Fitting a helical minibinder to a YqgF/RNase H-like protein

A binder that covers exposed hydrophobic side chains must also accommodate the charged groups beside them, which are costly to remove from water without a partner. The YqgF/RNase H-like domain-containing protein from Bacteria candidate phyla poses this problem: its site is largely helical, with two phenylalanines flanked by acidic residues.

The target sequence is: MTVVLGIDWGSRMLGLAKVSLKENVIFPIGYLQNDGDLYFTLAGIIAQEKISQIVVGLPNKELAIQEKIQAFVKKLQMFVEIPVEYVGEDYTSVEAGAMLSEIQKDGTAYKKTLAKDTVAAMKILERWMMAN

The starting binder, 78 residues forming two helices, is: MSEIEELKKEIEALEKEMEELKEISFELLEEIRKNKGQEEAYKLLKSLYSNVAKIYLDVWKKVQALRERIEELEEEEQ

Predicted complex (target, then binder):
């Protein structure tokens, strides 16, 4: 039974989503602050959700951000021994704005920041599933 | 002691537990690396690490809930 964790890495926040390949349904998990508890909380989520594979978004154009994401993955693998795969993403500000606007119609403004990072993680998983 | 002060004390106790769980986790990670060639010990150590990681997450979630509660109480005082 394969459950895949999708991560949208940010310098302040990580967005998280999962998919069970048996059911092919993507579920939001939420977000984490990128702080001193990050790697232990990720290890806990991985154990709790029985994650067997991780997929991380990797922007195609921004080399400095790519390097930070790759450093994050290298450190994460010191805490968990599961495969990590990258998915290229070319997210535009228009696409991010459209997703955020759709979410804001459904709720209060102060909760929408959290949904953006989570939606990005879900999109990473969608792209990964289409390529596999 | 006010409700906010009681919650802050509870958070301090939980954060101490989290630090202890981090120390245990680092010890387990080191033992896992040392025992990669010993299949039974390796599997046991990874299982223990997974359990400690789940406990850490549970304590962390309690802290987040308490911090959210404090924020709610502080907004009510406004």
């Amino acid at each position: 039974m394969t459950v895949v964790l999708g991560i949208d890495w940010g310098s302040r926040m990580l967005g998280l989503a999962k998919v069970s390949l048996k059911e092919n349904v993507i579920f939001p998990i939420g977000y984490l602050q990128n702080d001193g508890d990050l790697y232990f909380t990720l290890a806990g989520i991985i154990a709790q959700e029985k994650i067997s594979q991780i997929v991380v978004g990797l922007p195609n154009k921004e080399l400095a951000i790519q390097e930070k994401i790759q450093a994050f993955v290298k450190k994460l693998q010191m805490f968990v021994e599961i495969p990590v795969e990258y998915v290229g993403e070319d997210y535009t500000s228009v696409e991010a704005g459209a997703m955020l606007s759709e979410i804001q119609k459904d709720g209060t403004a102060y909760k929408k920041t959290l949904a953006k990072d989570t939606v990005a993680a879900m999109k990473i998983l969608e792209r990964w599933m289409m390529a596999n | 002691m006010s409700e906010i002060e009681e919650l802050k004390k509870e958070i301090e106790a939980l954060e101490k537990e989290m630090e202890e769980l981090k120390e245990i986790s680092f010890e387990l990670l080191e033992e896992i690396r040392k025992n990669k060639g010993q299949e039974e010990a390796y599997k046991l150590l990874k299982s223990l690490y997974s359990n400690v990681a789940k406990i850490y997450l549970d304590v962390w979630k309690k802290v987040q809930a308490l911090r959210e509660r404090i924020e709610e109480l502080e907004e009510e005082e406004q």

All structures and binding effects here are computed by a structure prediction model, so they are plausible estimates rather than measurements.

At the start, the binder's first helix lays S25, F26 and L29 over the target's F40 and F79, while binder K22 forms a salt bridge with target D37. The second helix runs along the target helix from D37 to Q48, and also reaches the target's loop residue E81. Each round mutates the parent sequence, meaning the best design so far.

Round 1 introduces K54L, Y56H and E74K, which on this prediction would make binding stronger. In the second helix, L54 rests against target A47 and Q48 as the lysine did, plausibly covering them without the cost of desolvating a charge. H56 stays against target F40 but gives up the tyrosine's hydrogen bond to D37 and contact with T41, while position 74 lies off the interface. Binder K22 gains a hydrogen bond to the backbone of target G36. No single mutation can be credited, and all three enter the parent sequence.

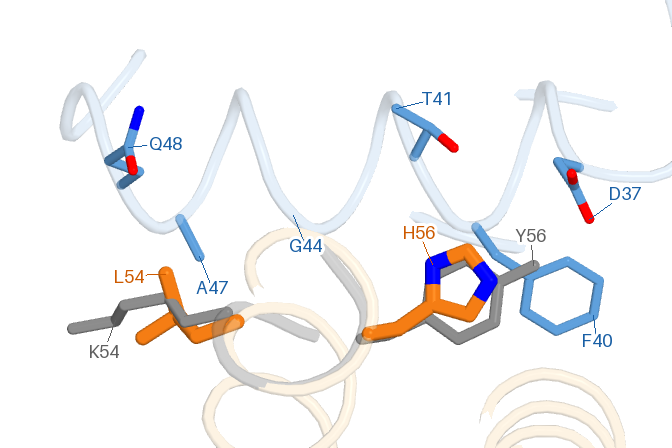
Y56H and K54L near target D37, F40, A47 and Q48, with old side chains gray, new ones orange and target residues blue. In every panel, a dashed line is a polar contact in that particular model; the discussion ignores those that don't recur across predictions.

Round 2 tries F26E and K61Q, which in this binder are predicted to reduce binding sharply. F26 spans target F40 and F79, whereas glutamate holds neither, and Q61 loses the lysine's hydrogen bond to target Q48. A carboxylate is probably a poor partner for these aromatic rings, though either loss may matter. The parent stays.

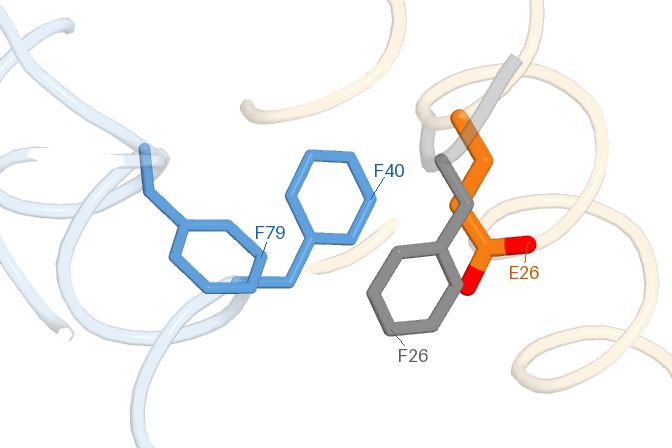
F26E beside target F40 and F79.

Round 3 makes L29V and Y42D, and the variant's predicted affinity falls steeply. In the parent, L29 touches target F79 and Y42 hydrogen-bonds to target E81. The variant cannot be placed reliably, but valine may be too short to reach the ring, and aspartate may repel E81. Neither is kept.

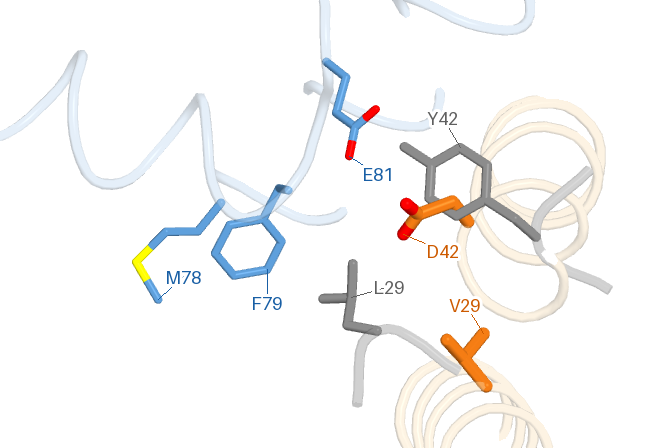
L29V and Y42D, laid onto the parent's pose, near target M78, F79 and E81.

Round 4 combines K46N and H56N, and all told the variant is expected to bind more weakly. N46 loses the salt bridge to target E81. N56 still touches target F40, but binder F26 leaves that ring and K22 loses its bond to target G36. The lost charge pair is one plausible cause, and the parent is retained.

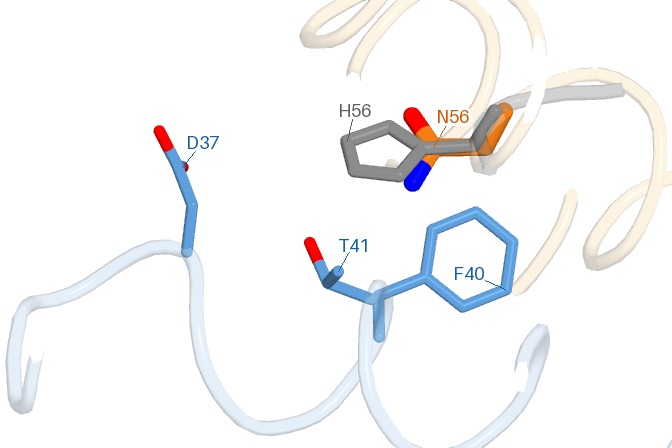
H56N near target D37, F40 and T41.

Round 5 brings K22I, K46H and A53Q, which on this prediction would make binding much weaker. No dependable bound arrangement emerges. The mutations remove the lysines paired with target D37 and E81, and put a longer, polar side chain where A53 fits against target A43. Any of these could be responsible, and all are discarded.

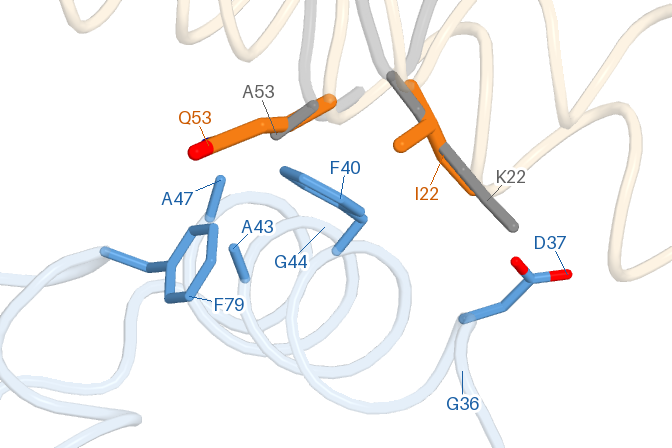
K22I and A53Q near target G36, D37, F40 and A43.

Round 6 tests S25T and L57K, which in this binder greatly reduce modelled binding. In the parent, S25 touches target F40, and L57 lies over target G44, I45 and Q48. The variant's position is uncertain, but lysine would plausibly bury a charge in the hollow that the target's glycine leaves. The parent is unchanged.

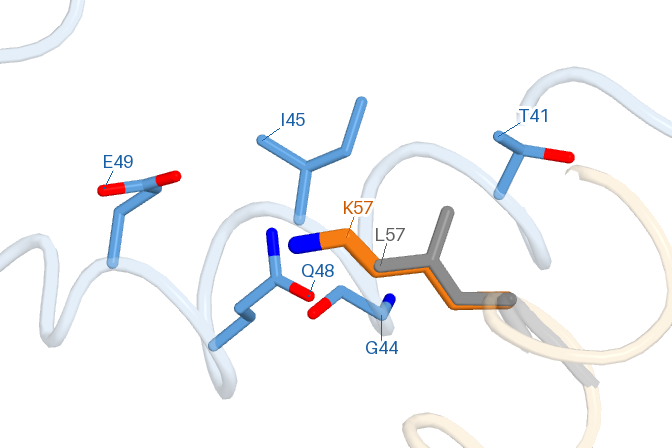
L57K, laid onto the parent's pose, near target G44, I45 and Q48.

Round 7 makes K36I, Y49M and A53F, and the variant's computed affinity decreases. F53 reaches target F40 and F79 as well as A43. However, M49 loses the tyrosine's packing and its hydrogen bond to the F79 backbone, binder F26 leaves F79, and I36 in the loop no longer grazes target E81. The new ring may simply displace existing contacts. The variant is dropped.

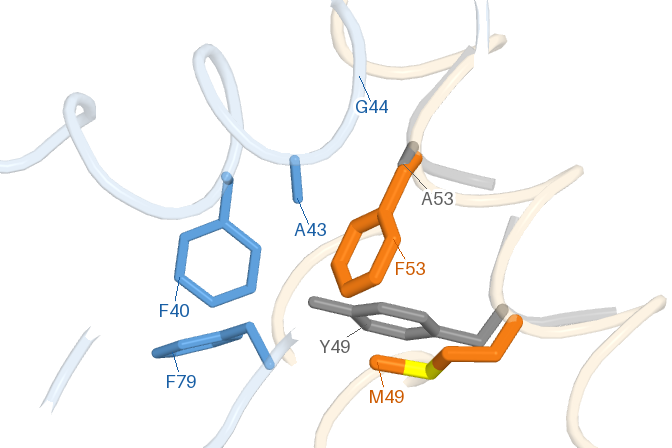
A53F and Y49M near target F40, A43, G44 and F79.

Round 8 pairs K9E with S25T, and all told the variant is predicted to bind more strongly. T25 rests on target F40 as serine did, perhaps covering it better with its extra methyl group. Position 9 has no lasting target contact before or after, and binder K36 gains a salt bridge to target E81. The effects are not separated, but the result suggests that L57K was the problem in round 6. Both K9E and S25T join the parent sequence.

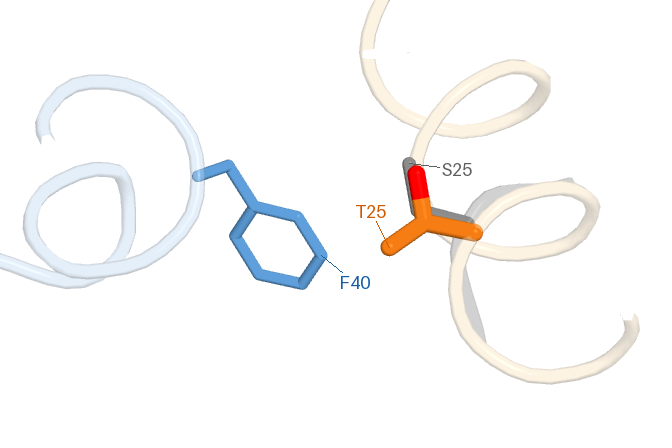
S25T beside target F40.

Round 9 introduces K22M, L54I and K61S, which on this prediction would make binding far weaker. The variant finds no trustworthy placement. Methionine cannot reproduce the bonds from K22 to target D37 and G36, serine is probably too short to reach target Q48, and isoleucine may fit differently against target A47. None is carried forward.

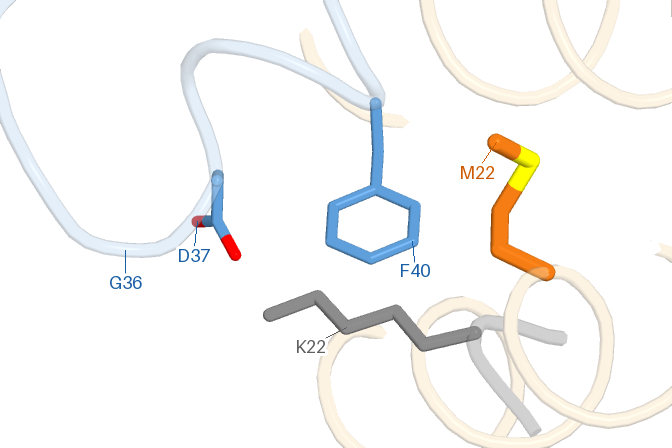
K22M, laid onto the parent's pose, near target G36, D37 and F40.

Round 10 tries I32F and L54M, which in this binder are predicted to reduce binding severely. Residue 32, in the first helix, only grazes target E81 in either form, and M54 touches target A47 and Q48 as leucine does. The contacts do not explain the loss, and the parent stays.

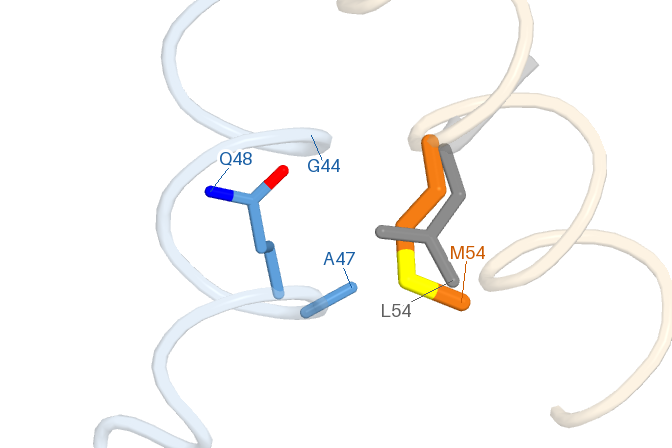
L54M near target G44, A47 and Q48.

Round 11 makes F26Y, Y42F and K61R, and the variant's predicted affinity is roughly maintained. Y26 still spans target F40 and F79, and R61 keeps the hydrogen bond to target Q48. F42 loses its bond to target E81, suggesting that the hydroxyl is dispensable unless the other mutations compensate. With no clear gain, the parent is retained.

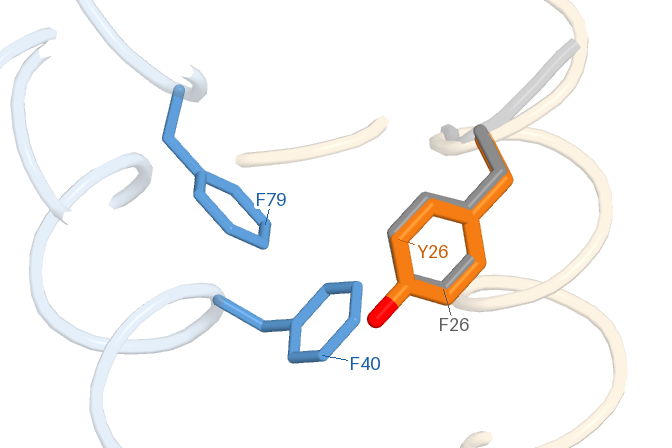
F26Y beside target F40 and F79.

Round 12 combines K36R, K46E and L57F, and all told the variant is expected to bind far more weakly. Its bound position is unresolved. Both parent lysines pair with target E81; arginine preserves the charge, but glutamate reverses it and should repel. Phenylalanine may also be too bulky against target G44 and I45. All three are set aside.

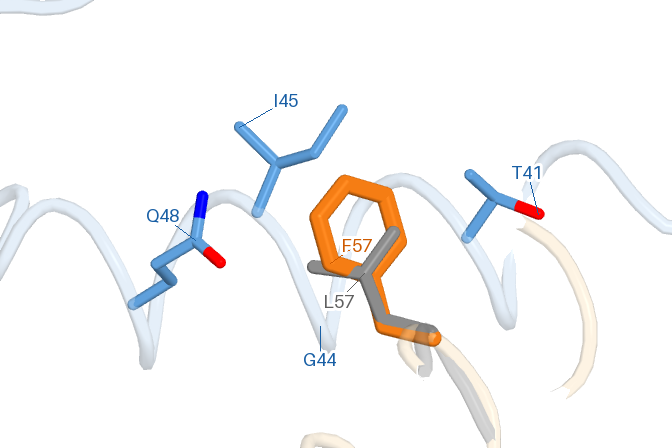
L57F, laid onto the parent's pose, near target T41, G44, I45 and Q48.

Round 13 tests K22Y and K61R, which on this prediction would make binding much weaker. No reliable complex forms in the model. Since R61 was tolerated in round 11, suspicion falls on K22Y, which removes the charge that pairs with target D37. The parent is unchanged.

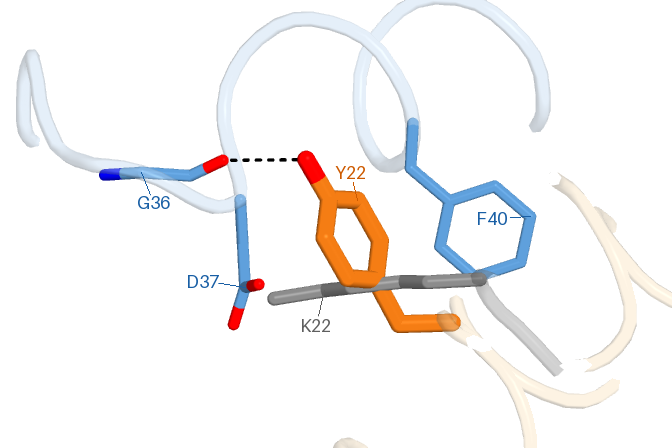
K22Y near target G36, D37 and F40.

Round 14 brings Y42S, A53G and V59L, which in this binder greatly reduce computed binding. S42 no longer reaches target E81, and G53 only brushes the surface around target A43, where alanine sat. Position 59 stays off the interface. Binder F26 and L29 both leave target F79, suggesting that the smaller residues let the helices shift. The variant is dropped.

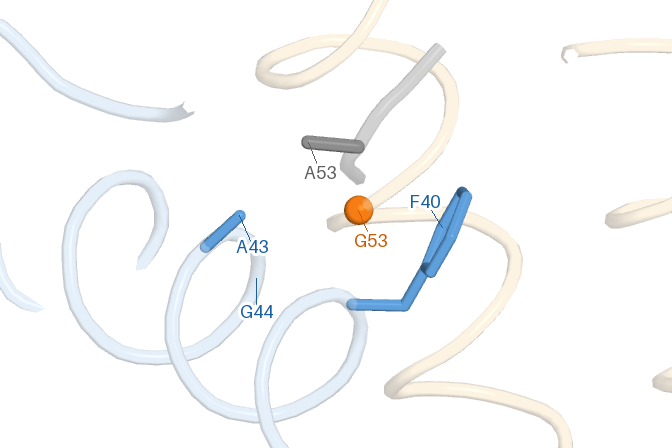
A53G near target F40, A43 and G44.

Round 15 makes Y42S and A53G alone, and the variant's predicted affinity again falls far below the parent's. The same local contacts weaken, L29 again leaves target F79, and binder K36 loses its salt bridge to target E81. V59L is therefore not needed for the loss, although the other two mutations remain entangled. The parent stays.

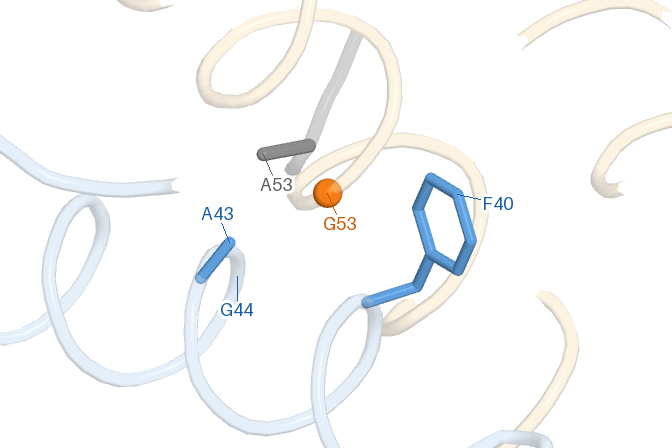
A53G beside target F40, A43 and G44.

Round 16 pairs L54P with H56F, and all told the variant is predicted to bind much more weakly. F56 adds contacts with target D37 and T41, but P54 merely skims target G44 and A47, and binder F26 and L29 leave target F79. Proline lacks a backbone amide hydrogen and probably distorts the second helix. Neither mutation is kept.

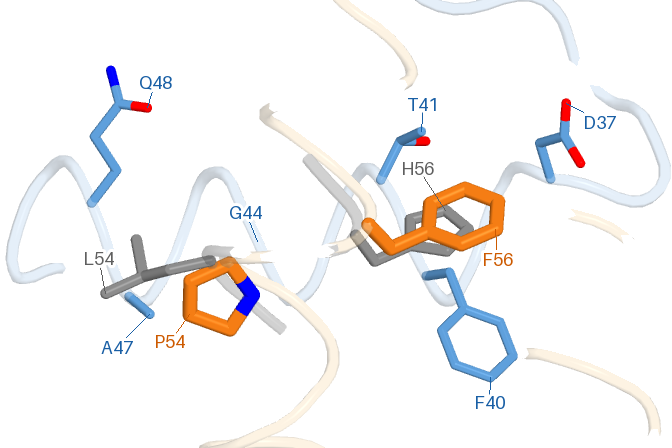
H56F and L54P near target D37, F40, T41, A47 and Q48.

The best design is the parent sequence from round 8, carrying K9E, S25T, K54L, Y56H and E74K. It is predicted to bind far more strongly than the start, with a confidently modelled interface.

Its sequence is: MSEIEELKEEIEALEKEMEELKEITFELLEEIRKNKGQEEAYKLLKSLYSNVALIHLDVWKKVQALRERIEELKEEEQ

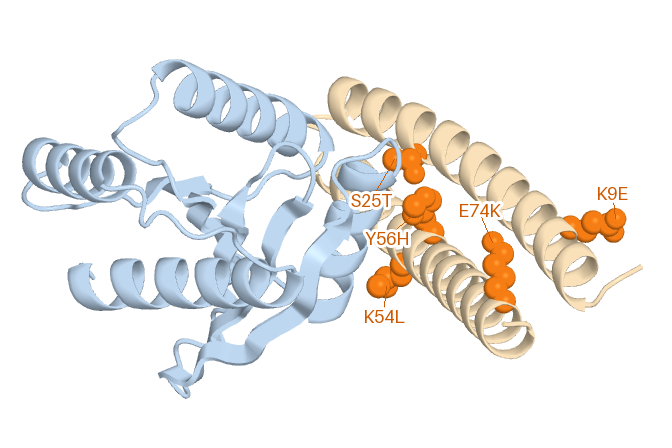
The final complex, with the target pale blue, the binder pale orange and side chains that differ from the start as orange spheres.

Against this target, the predictions favor a hydrophobic center with positive charges at its edges, although most evidence comes from grouped mutations. The target's F40 and F79 are best covered by an aromatic ring at binder position 26, supported by T25, L29 and H56, with Y49 bonding to the F79 backbone. Along the target helix, the favored binder has a small alanine at 53, leucines at 54 and 57, and W60, which is never varied. At the edges, binder K22 pairs with target D37, binder K36 and K46 pair with target E81, and lysine or arginine at 61 bonds to target Q48. Binder position 42 appears to accept tyrosine or phenylalanine.

The predictions disfavor designs that put charge at binder positions 26 or 57, place acids near target E81, replace the lysines at 22 or 46, change the size of residue 53, or put proline in the contacting helix.